# Substitutions in a nanobody designed against a Thalassotalea STAS/SEC14 domain-containing protein

Target, a STAS/SEC14 domain-containing protein from Thalassotalea: MRESNASMHGYYQVSYENNIVIATLKGAWNENTAHAFSDDFKLEASALVANNWGHIVYLCDWEMGVPGVDKILESLVAWCIDNGLTHAAHVVGKSKITEKYAGKIVHSKDQIFTKQVFHDEQQALQWLSEFDYTLK

Starting nanobody (VHH), numbered sequentially along the chain: EVQLVESGGGLVQAGGSLGLSCSASGLTVSDASMGWYRQAPGKQREFVARITKEGIAFYADTVKGRFTISRDNAKNTVYLQMNSLKPEDTAVYYCSSRSAVYGEYWGQGTLVTVSS

Backbone model:
């Protein structure tokens, strides 16, 4: 497990279990936090690149970040898709900010990647399990 | 139109070496994650090696220290150097490319047979 340190603006945790990369994003981020998250995410995901893998991210307390954060996260998502990510479940709250994020689509050629938004963790995990992505 | 063409497969004695090539057309190998997978008879296809757009290599545990993936951007070709081959390495080897921009493509495969 890797996580943000106390000097960062915003918080994250990233880990993996079985064939899923798990992330929790909280607070408002600056570019330093986004770069640190991207690096830590790639380190955790590197254990799974031997196969296809899934991702679940918890965004209920995430306030997003400054404009530069979006570019960093888009680059991270492209890296993930390039390296075997096929399905991402986004667990979001009801906030207007979270709903806007949930509407963003990462385009991929030939639909090699699918993102879905959930308000319920159990539905997100059930959806991932349909593609053999499980925590155990 | 993307095409990946593997070459270099054949029969080799255990302990020997063999180099595989994957020539790409319709994509630039430095713009995709390029990989090698293998499938032995009656088994599921398994990961062997991957080289990222940034040039970082990843290997399956079963081949670490024996196999090396590399890329020649000028020739638009990806290589797999296989050393210290074992009978367990016998399989059809497939080149793959994966990119959010290009999608996913596979070669037709090249057979490697390692005799004891």
């Amino acid at each position: 497990m890797r996580e943000s340190n106390a000097s960062m603006h915003g918080y994250y945790q990233v880990s993996y279990e079985n064939n899923i990369v798990i992330a929790t994003l909280k607070g408002a981020w600056n570019e330093n936090t986004a770069h640190a998250f991207s690096d830590d995410f790639k380190l955790e995901a590197s254990a799974l690149v031997a196969n296809n893998w899934g991702h679940i991210v918890y965004l209920c307390d995430w306030e997003m970040g400054v404009p530069g954060v979006d570019k960093i996260l888009e680059s991270l998502v492209a890296w993930c898709i390039d390296n075997g990510l096929t399905h991402a479940a986004h667990v979001v709250g009801k906030s207007k900010i979270t709903e806007k994020y949930a509407g963003k689509i990462v385009h991929s050629k030939d639909q090699i990647f699918t993102k879905q938004v959930f308000h319920d963790e159990q539905q997100a995990l059930q959806w991932l399990s349909e593609f053999d992505y499980t925590l155990k | 139109e993307v095409q990946l063409v593997e070459s270099g497969g054949g029969l080799v004695q255990a302990g020997g070496s063999l180099g595989l090539s994957c020539s790409a057309s319709g994509l630039t190998v430095s713009d995709a994650s390029m990989g090698w997978y293998r499938q032995a008879p009656g088994k599921q296809r398994e990961f062997v090696a991957r080289i990222t757009k940034e040039g970082i290599a990843f290997y399956a545990d079963t081949v670490k220290g024996r196999f090396t993936i590399s890329r020649d951007n000028a020739k638009n070709t990806v290589y797999l150097q296989m050393n210290s081959l074992k009978p367990e390495d016998t399989a059809v080897y497939y080149c793959s490319s994966r990119s959010a921009v290009y999608g996913e493509y596979w070669g037709q495969g090249t057979l490697v047979t390692v005799s004891s």

All structures and outcomes described here were computational predictions, and none was confirmed by experiment.

## 1. Ser33Ala and Ala100Ser

Ser33, in the binder's CDR1, lay against target Asp82 and hydrogen-bonded to its backbone and to Asn83. Ala100, in CDR3, rested on target Ile81 and bonded to Asp82 through its own backbone.

The variant looked, in prediction, like a worse binder than the starting design. Ser100 reproduced the contacts of alanine, whereas Ala33 still touched Asp82 but made neither hydrogen bond. Loss of the hydroxyl at position 33 was the likelier cause, although it was not tested alone.

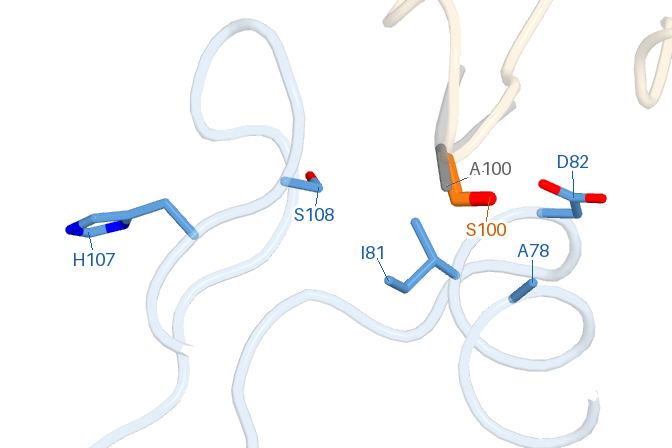
Ala100Ser near target Ile81 and Asp82, with the old side chain in gray, the new one in orange and target residues in blue. Dashes in these pictures mark polar contacts in a single prediction; the discussion ignores those that don't recur across predictions.

## 2. Phe58Asn and Tyr102Phe

Binder Phe58, in CDR2, covered target Ser46 and Val49, while Tyr102, in CDR3, only grazed target Lys109 and Asp110.

When these substitutions were introduced, the predicted verdict for binding was severe impairment. The binder could not be placed reliably, so no new contacts could be read. A small polar amide may have been a poor cover for the nonpolar Val49.

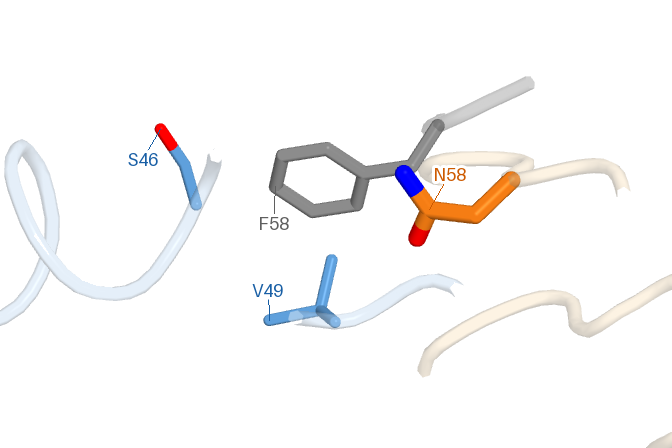
Phe58Asn beside target Ser46 and Val49.

## 3. Glu104Asp and Tyr105Trp

Both binder residues lay in CDR3 at the edge of the interface, where Glu104 brushed target Ile112 and Tyr105 brushed target Asp110.

Grafting the pair onto the starting design greatly loosened its predicted grip and left its position on the target uncertain. Such faint contacts did not explain so large an effect. The shorter acid or the larger ring may have altered the shape of CDR3.

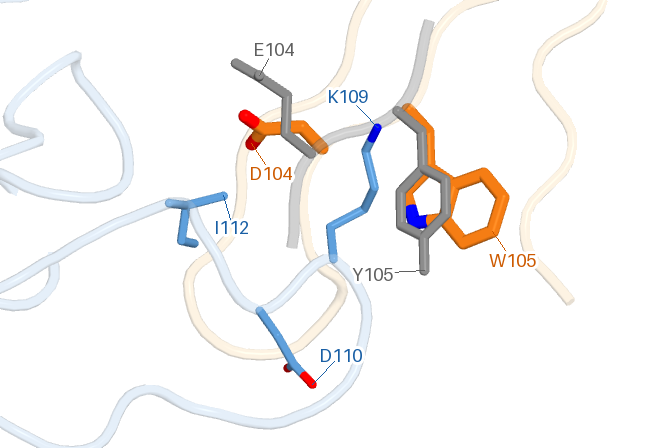
Glu104Asp and Tyr105Trp near target Lys109, Asp110 and Ile112.

## 4. Thr52Asn and Ser99Phe

Binder Thr52, in CDR2, made glancing contact with target Trp79 and Asn83, as did Ser99, in CDR3, with target Asp82 and Ile112.

With both substitutions installed, the binder was predicted to be far inferior, and no dependable binding mode emerged. A phenyl ring may have been too large for position 99, next to the heavily engaged binder Arg98, but Asn52 could also have been responsible.

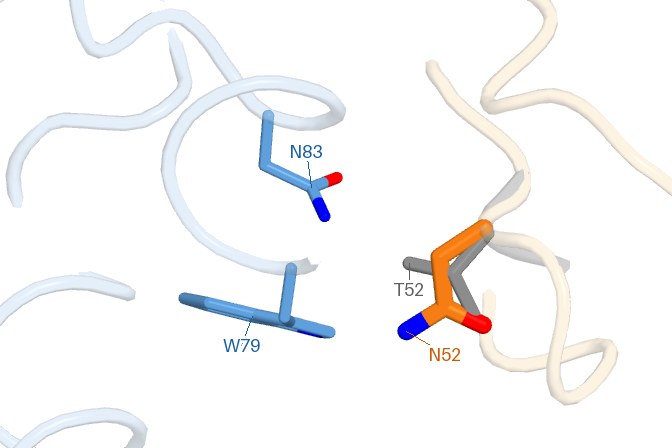
Thr52Asn near target Trp79 and Asn83, overlaid on the earlier design's pose.

## 5. Glu54Arg and Phe58Asn

In the binder's CDR2, Glu54 lightly touched target Trp79, and Phe58 lay over target Ser46 and Val49.

The substitutions left the modelled hold much looser than that of the starting design, again without a trustworthy placement. Asn58 had now accompanied two large losses, which suggested that this position needed a nonpolar side chain. The charge reversal at position 54 could not be judged separately.

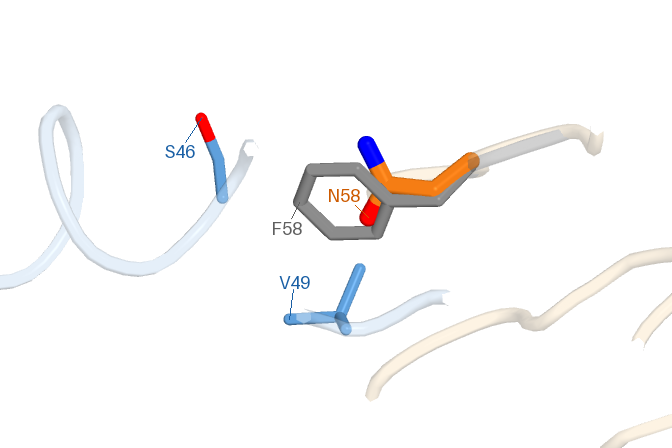
Phe58Asn beside target Ser46 and Val49, overlaid on the earlier design's pose.

## 6. Ile56Val and Tyr102Leu

Binder Ile56, in CDR2, had no persistent contact with the target, and Tyr102 skimmed target Lys109 and Asp110.

According to the model, the pair likely had little effect on binding, and it was not retained. Val56 stayed clear of the target, and Leu102 made the same faint contacts as tyrosine. Position 102 apparently needed neither a ring nor a hydroxyl, which cast further suspicion on Asn58 in design 2.

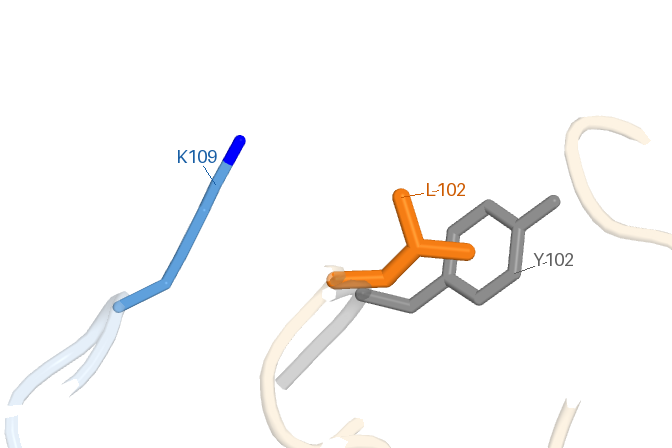
Tyr102Leu near target Lys109.

## 7. Phe58Leu and Tyr105Phe

Binder Phe58 spanned target Ser46 and Val49, while Tyr105 just reached target Asp110.

The variant looked like a worse binder in prediction, so the starting design remained the best design so far. Leu58 kept Val49 but lost Ser46, and Phe105 made no lasting target contact. Leucine probably supplied suitable nonpolar character with too little surface, though the missing hydroxyl at position 105 may also have mattered.

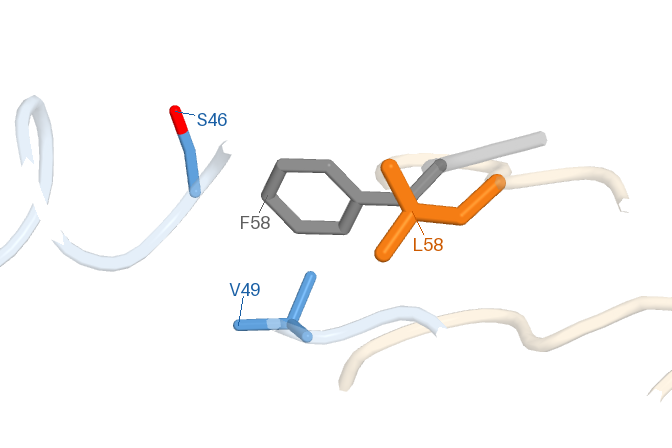
Phe58Leu beside target Ser46 and Val49.

## 8. Arg98Lys and Ser99His

Arg98, in the binder's CDR3, hydrogen-bonded to the backbone of target Ile81, Leu85 and Ile112 and lay against Asp82, Gly84 and Ile112. Its neighbor Ser99 grazed target Asp82 and Ile112.

Once the pair was introduced, the computed verdict was severe impairment, and the arrangement of the complex was unresolved. Lysine preserved the charge but lacked the flat guanidinium group that can bridge several backbone carbonyls at once. The added bulk of His99 may have compounded this.

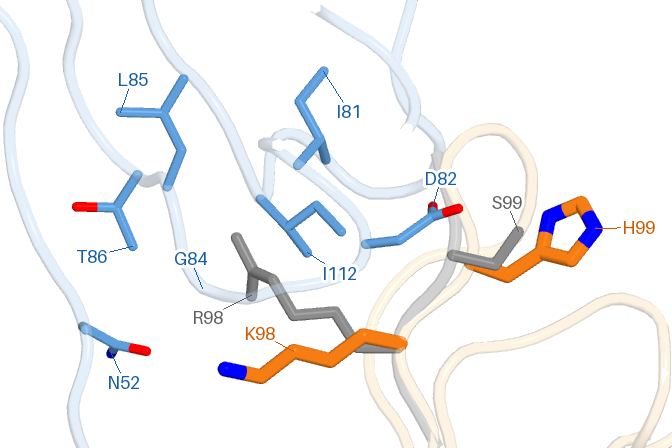
Arg98Lys and Ser99His near target Ile81, Asp82, Leu85 and Ile112, overlaid on the earlier design's pose.

## 9. Ile56Val and Ala100His

Binder Ile56 lay away from the target, whereas Ala100 touched target Ile81 and bonded to Asp82 through its own backbone.

Grafting the pair onto the starting design improved its predicted grip, and both substitutions were carried forward. His100 kept the contacts of alanine, reached target Ala78 and Val106, and added a hydrogen bond to Asp82. Its imidazole appeared to suit a patch combining nonpolar side chains with a carboxylate. Val56 still made no steady contact and had been part of the neutral design 6, so histidine was the likelier contributor, although it was not isolated.

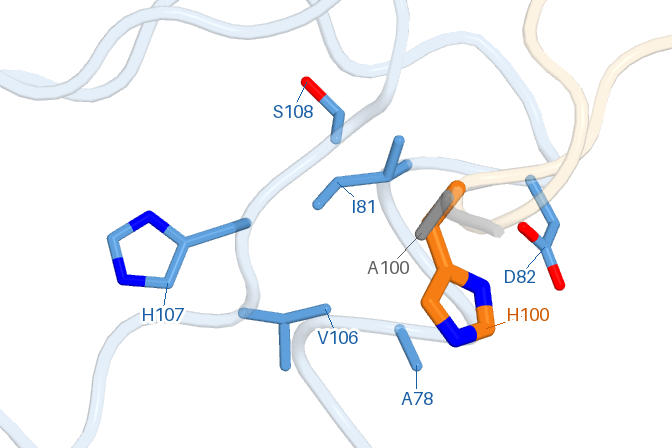
Ala100His among target Ala78, Ile81, Asp82 and Val106.

## 10. Thr52Ala and Phe58Trp

In the best design so far, binder Thr52 brushed target Asn83, and Phe58 covered target Ser46 and Val49.

With these substitutions installed, the binder was predicted to be superior, and both were kept. Trp58 retained Ser46 and Val49 and extended to target Trp79 and Asn83, while Ala52 still brushed Asn83. Elsewhere, binder Glu54 gained a hydrogen bond to Trp79, and Ser33 lost its bond to the Asp82 backbone. The broad indole plausibly bridged two target helices, consistent with the poorer showing of leucine and asparagine, but the smaller Ala52 may have shared in the gain.

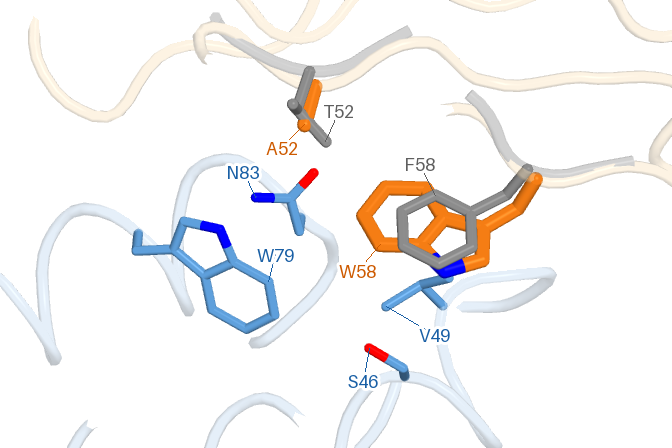
Phe58Trp and Thr52Ala near target Ser46, Val49, Trp79 and Asn83.

## 11. Thr28Leu and Arg50Lys

Binder Thr28, in CDR1, had no stable target contact. Arg50, in CDR2, at this stage hydrogen-bonded only to the backbone of target Val49.

The substitutions left the modelled hold tighter than in the best design so far, and both were adopted. Lys50 made the same hydrogen bond, for which a single amino group apparently sufficed, and Leu28 remained off the interface. The contacts did not explain the gain.

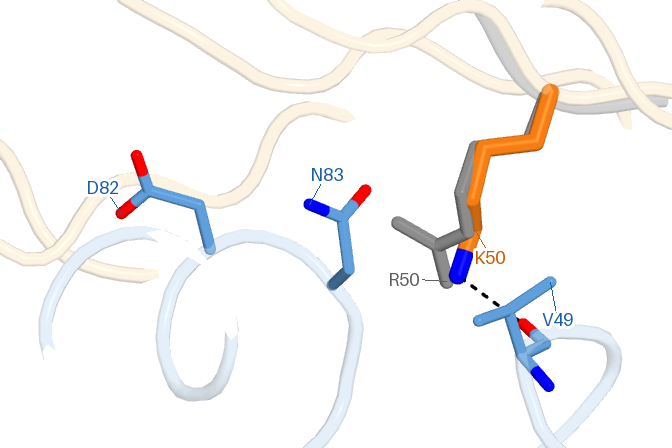
Arg50Lys near target Val49, Asp82 and Asn83.

## 12. Arg98Lys and Tyr105Phe

Binder Arg98 still bonded to the backbone of target Ile81, Leu85 and Ile112, and Tyr105 lightly touched target Asp110.

According to the model, the pair likely diminished binding, and design 11 remained the best design so far. Lys98 stayed against Asp82 and Ile112, but it lost Gly84 and exchanged the backbone bonds for a bond to target Asn52. Loss of that network was the probable cause. However, Phe105, which lost touch with the target, had also been present in the weaker design 7 and could not be excluded.

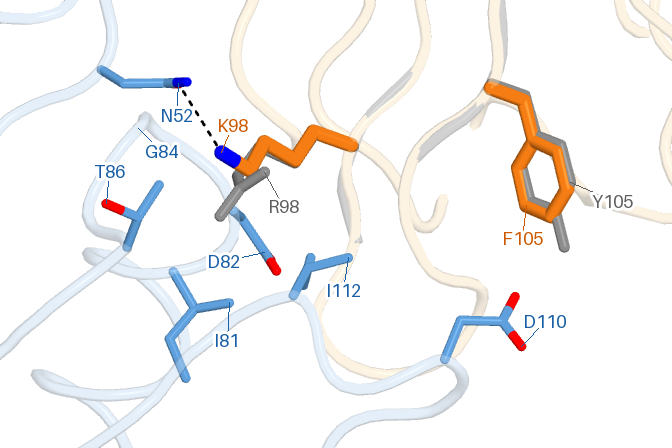
Arg98Lys and Tyr105Phe near target Asn52, Ile81, Asp82, Asp110 and Ile112.

## 13. Ser99Tyr and Tyr102Asp

In the binder's CDR3, Ser99 skimmed target Asp82 and Ile112, and Tyr102 skimmed target Lys109 and Asp110.

The variant looked, in prediction, like a far worse binder than the best design so far and could not be positioned with confidence. Like phenylalanine and histidine before it, tyrosine may have crowded position 99. Asp102 might also have been repelled by target Asp110.

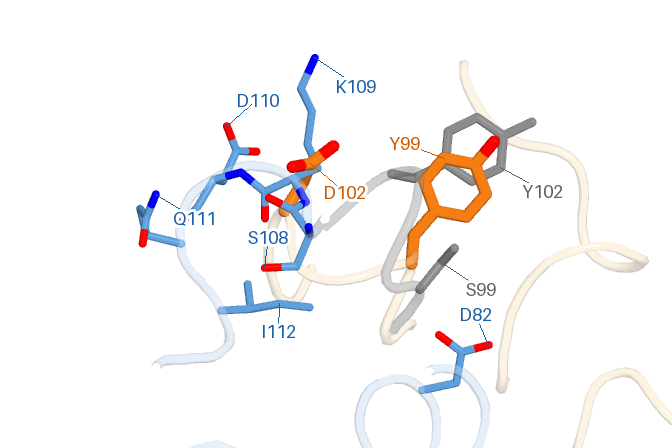
Ser99Tyr and Tyr102Asp near target Asp82, Lys109, Asp110 and Ile112, overlaid on the earlier design's pose.

## 14. Arg98Trp and Gly103Pro

Binder Arg98 linked the backbone of target Ile81, Leu85 and Ile112, while Gly103, also in CDR3, grazed target Lys109, Asp110 and Ile112.

When the pair was introduced, the predicted verdict was severe impairment, with no credible geometry for the complex. An indole, with only one donor, was unlikely to reproduce the bonds of arginine, and proline may have restricted a loop that relied on the flexibility of glycine.

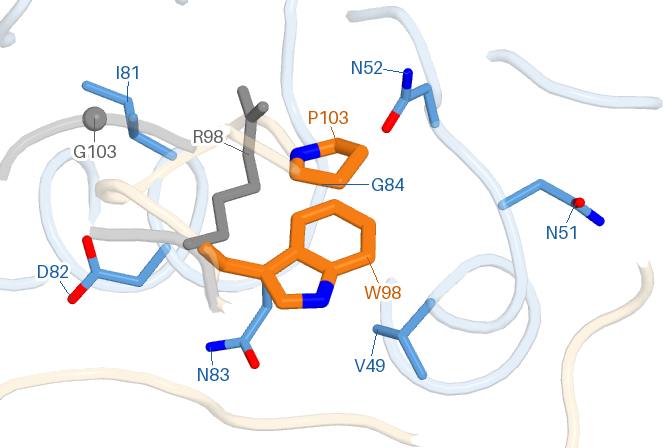
Arg98Trp and Gly103Pro with target Ile81, Asp82 and Gly84, overlaid on the earlier design's pose.

## 15. Ser33Tyr and Arg98Asn

Binder Ser33 rested on target Asp82 and hydrogen-bonded to Asn83, and Arg98 held the backbone of target Ile81, Leu85 and Ile112.

Grafting the pair onto the best design so far greatly loosened its computed grip and left its placement in doubt. Asparagine was probably too short to span the arginine site, and tyrosine may have been too large for the space beside Asp82. Either could have been sufficient.

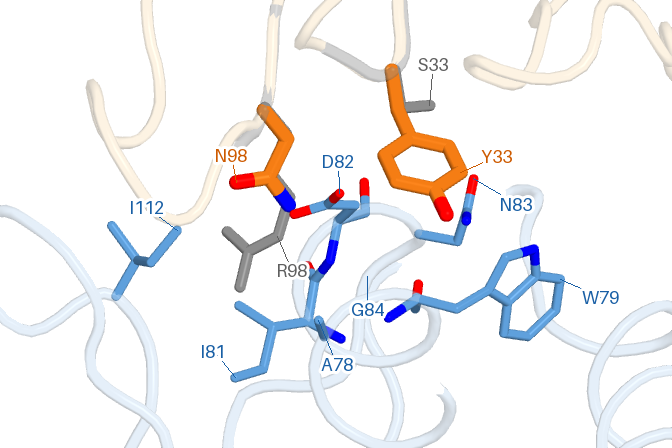
Ser33Tyr and Arg98Asn near target Ile81, Asp82, Asn83 and Ile112, overlaid on the earlier design's pose.

## The final design

Design 11 was the best overall, with a confidently modelled interface and far better predicted binding than the starting design. It carried Thr28Leu, Arg50Lys, Thr52Ala, Ile56Val, Phe58Trp and Ala100His.

Final sequence: EVQLVESGGGLVQAGGSLGLSCSASGLLVSDASMGWYRQAPGKQREFVAKIAKEGVAWYADTVKGRFTISRDNAKNTVYLQMNSLKPEDTAVYYCSSRSHVYGEYWGQGTLVTVSS

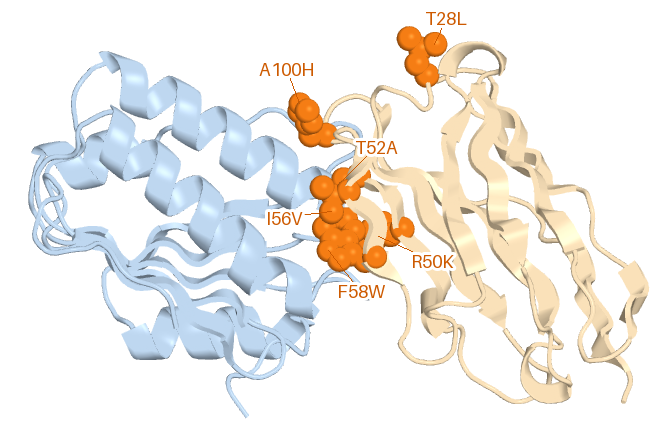
The final complex, with the target in pale blue, the binder in pale orange and side chains that differ from the start as orange spheres.

## What the predictions favored

The predictions favored a binder that gripped the target's helical stretch from Ala78 to Asn83 and the adjacent loops. Binder position 98 called for arginine, whose reach and multiple donors engaged the backbone of target Ile81, Leu85 and Ile112. Histidine suited position 100, where it covered target Ala78 and Ile81, bonded to Asp82 and, in the final model, formed a backbone-to-backbone bond with Lys109. Position 58 favored a large aromatic side chain, with tryptophan spanning target Ser46, Val49, Trp79 and Asn83.

A small hydroxyl side chain suited binder position 33, next to target Asp82 and Asn83, and lysine at position 50 served to bond the target Val49 backbone. From the binder framework, Phe47 lay against target Ala50 and Tyr37 bonded to its backbone, though neither was varied.

The predictions argued against replacing binder Arg98 or Ser33, shrinking position 58 or placing a ring at position 99. Variants that altered Gly103, Glu104 or Tyr105 also fared worse despite the faint contacts of those residues. Because substitutions always came in pairs, each of these preferences remained an inference.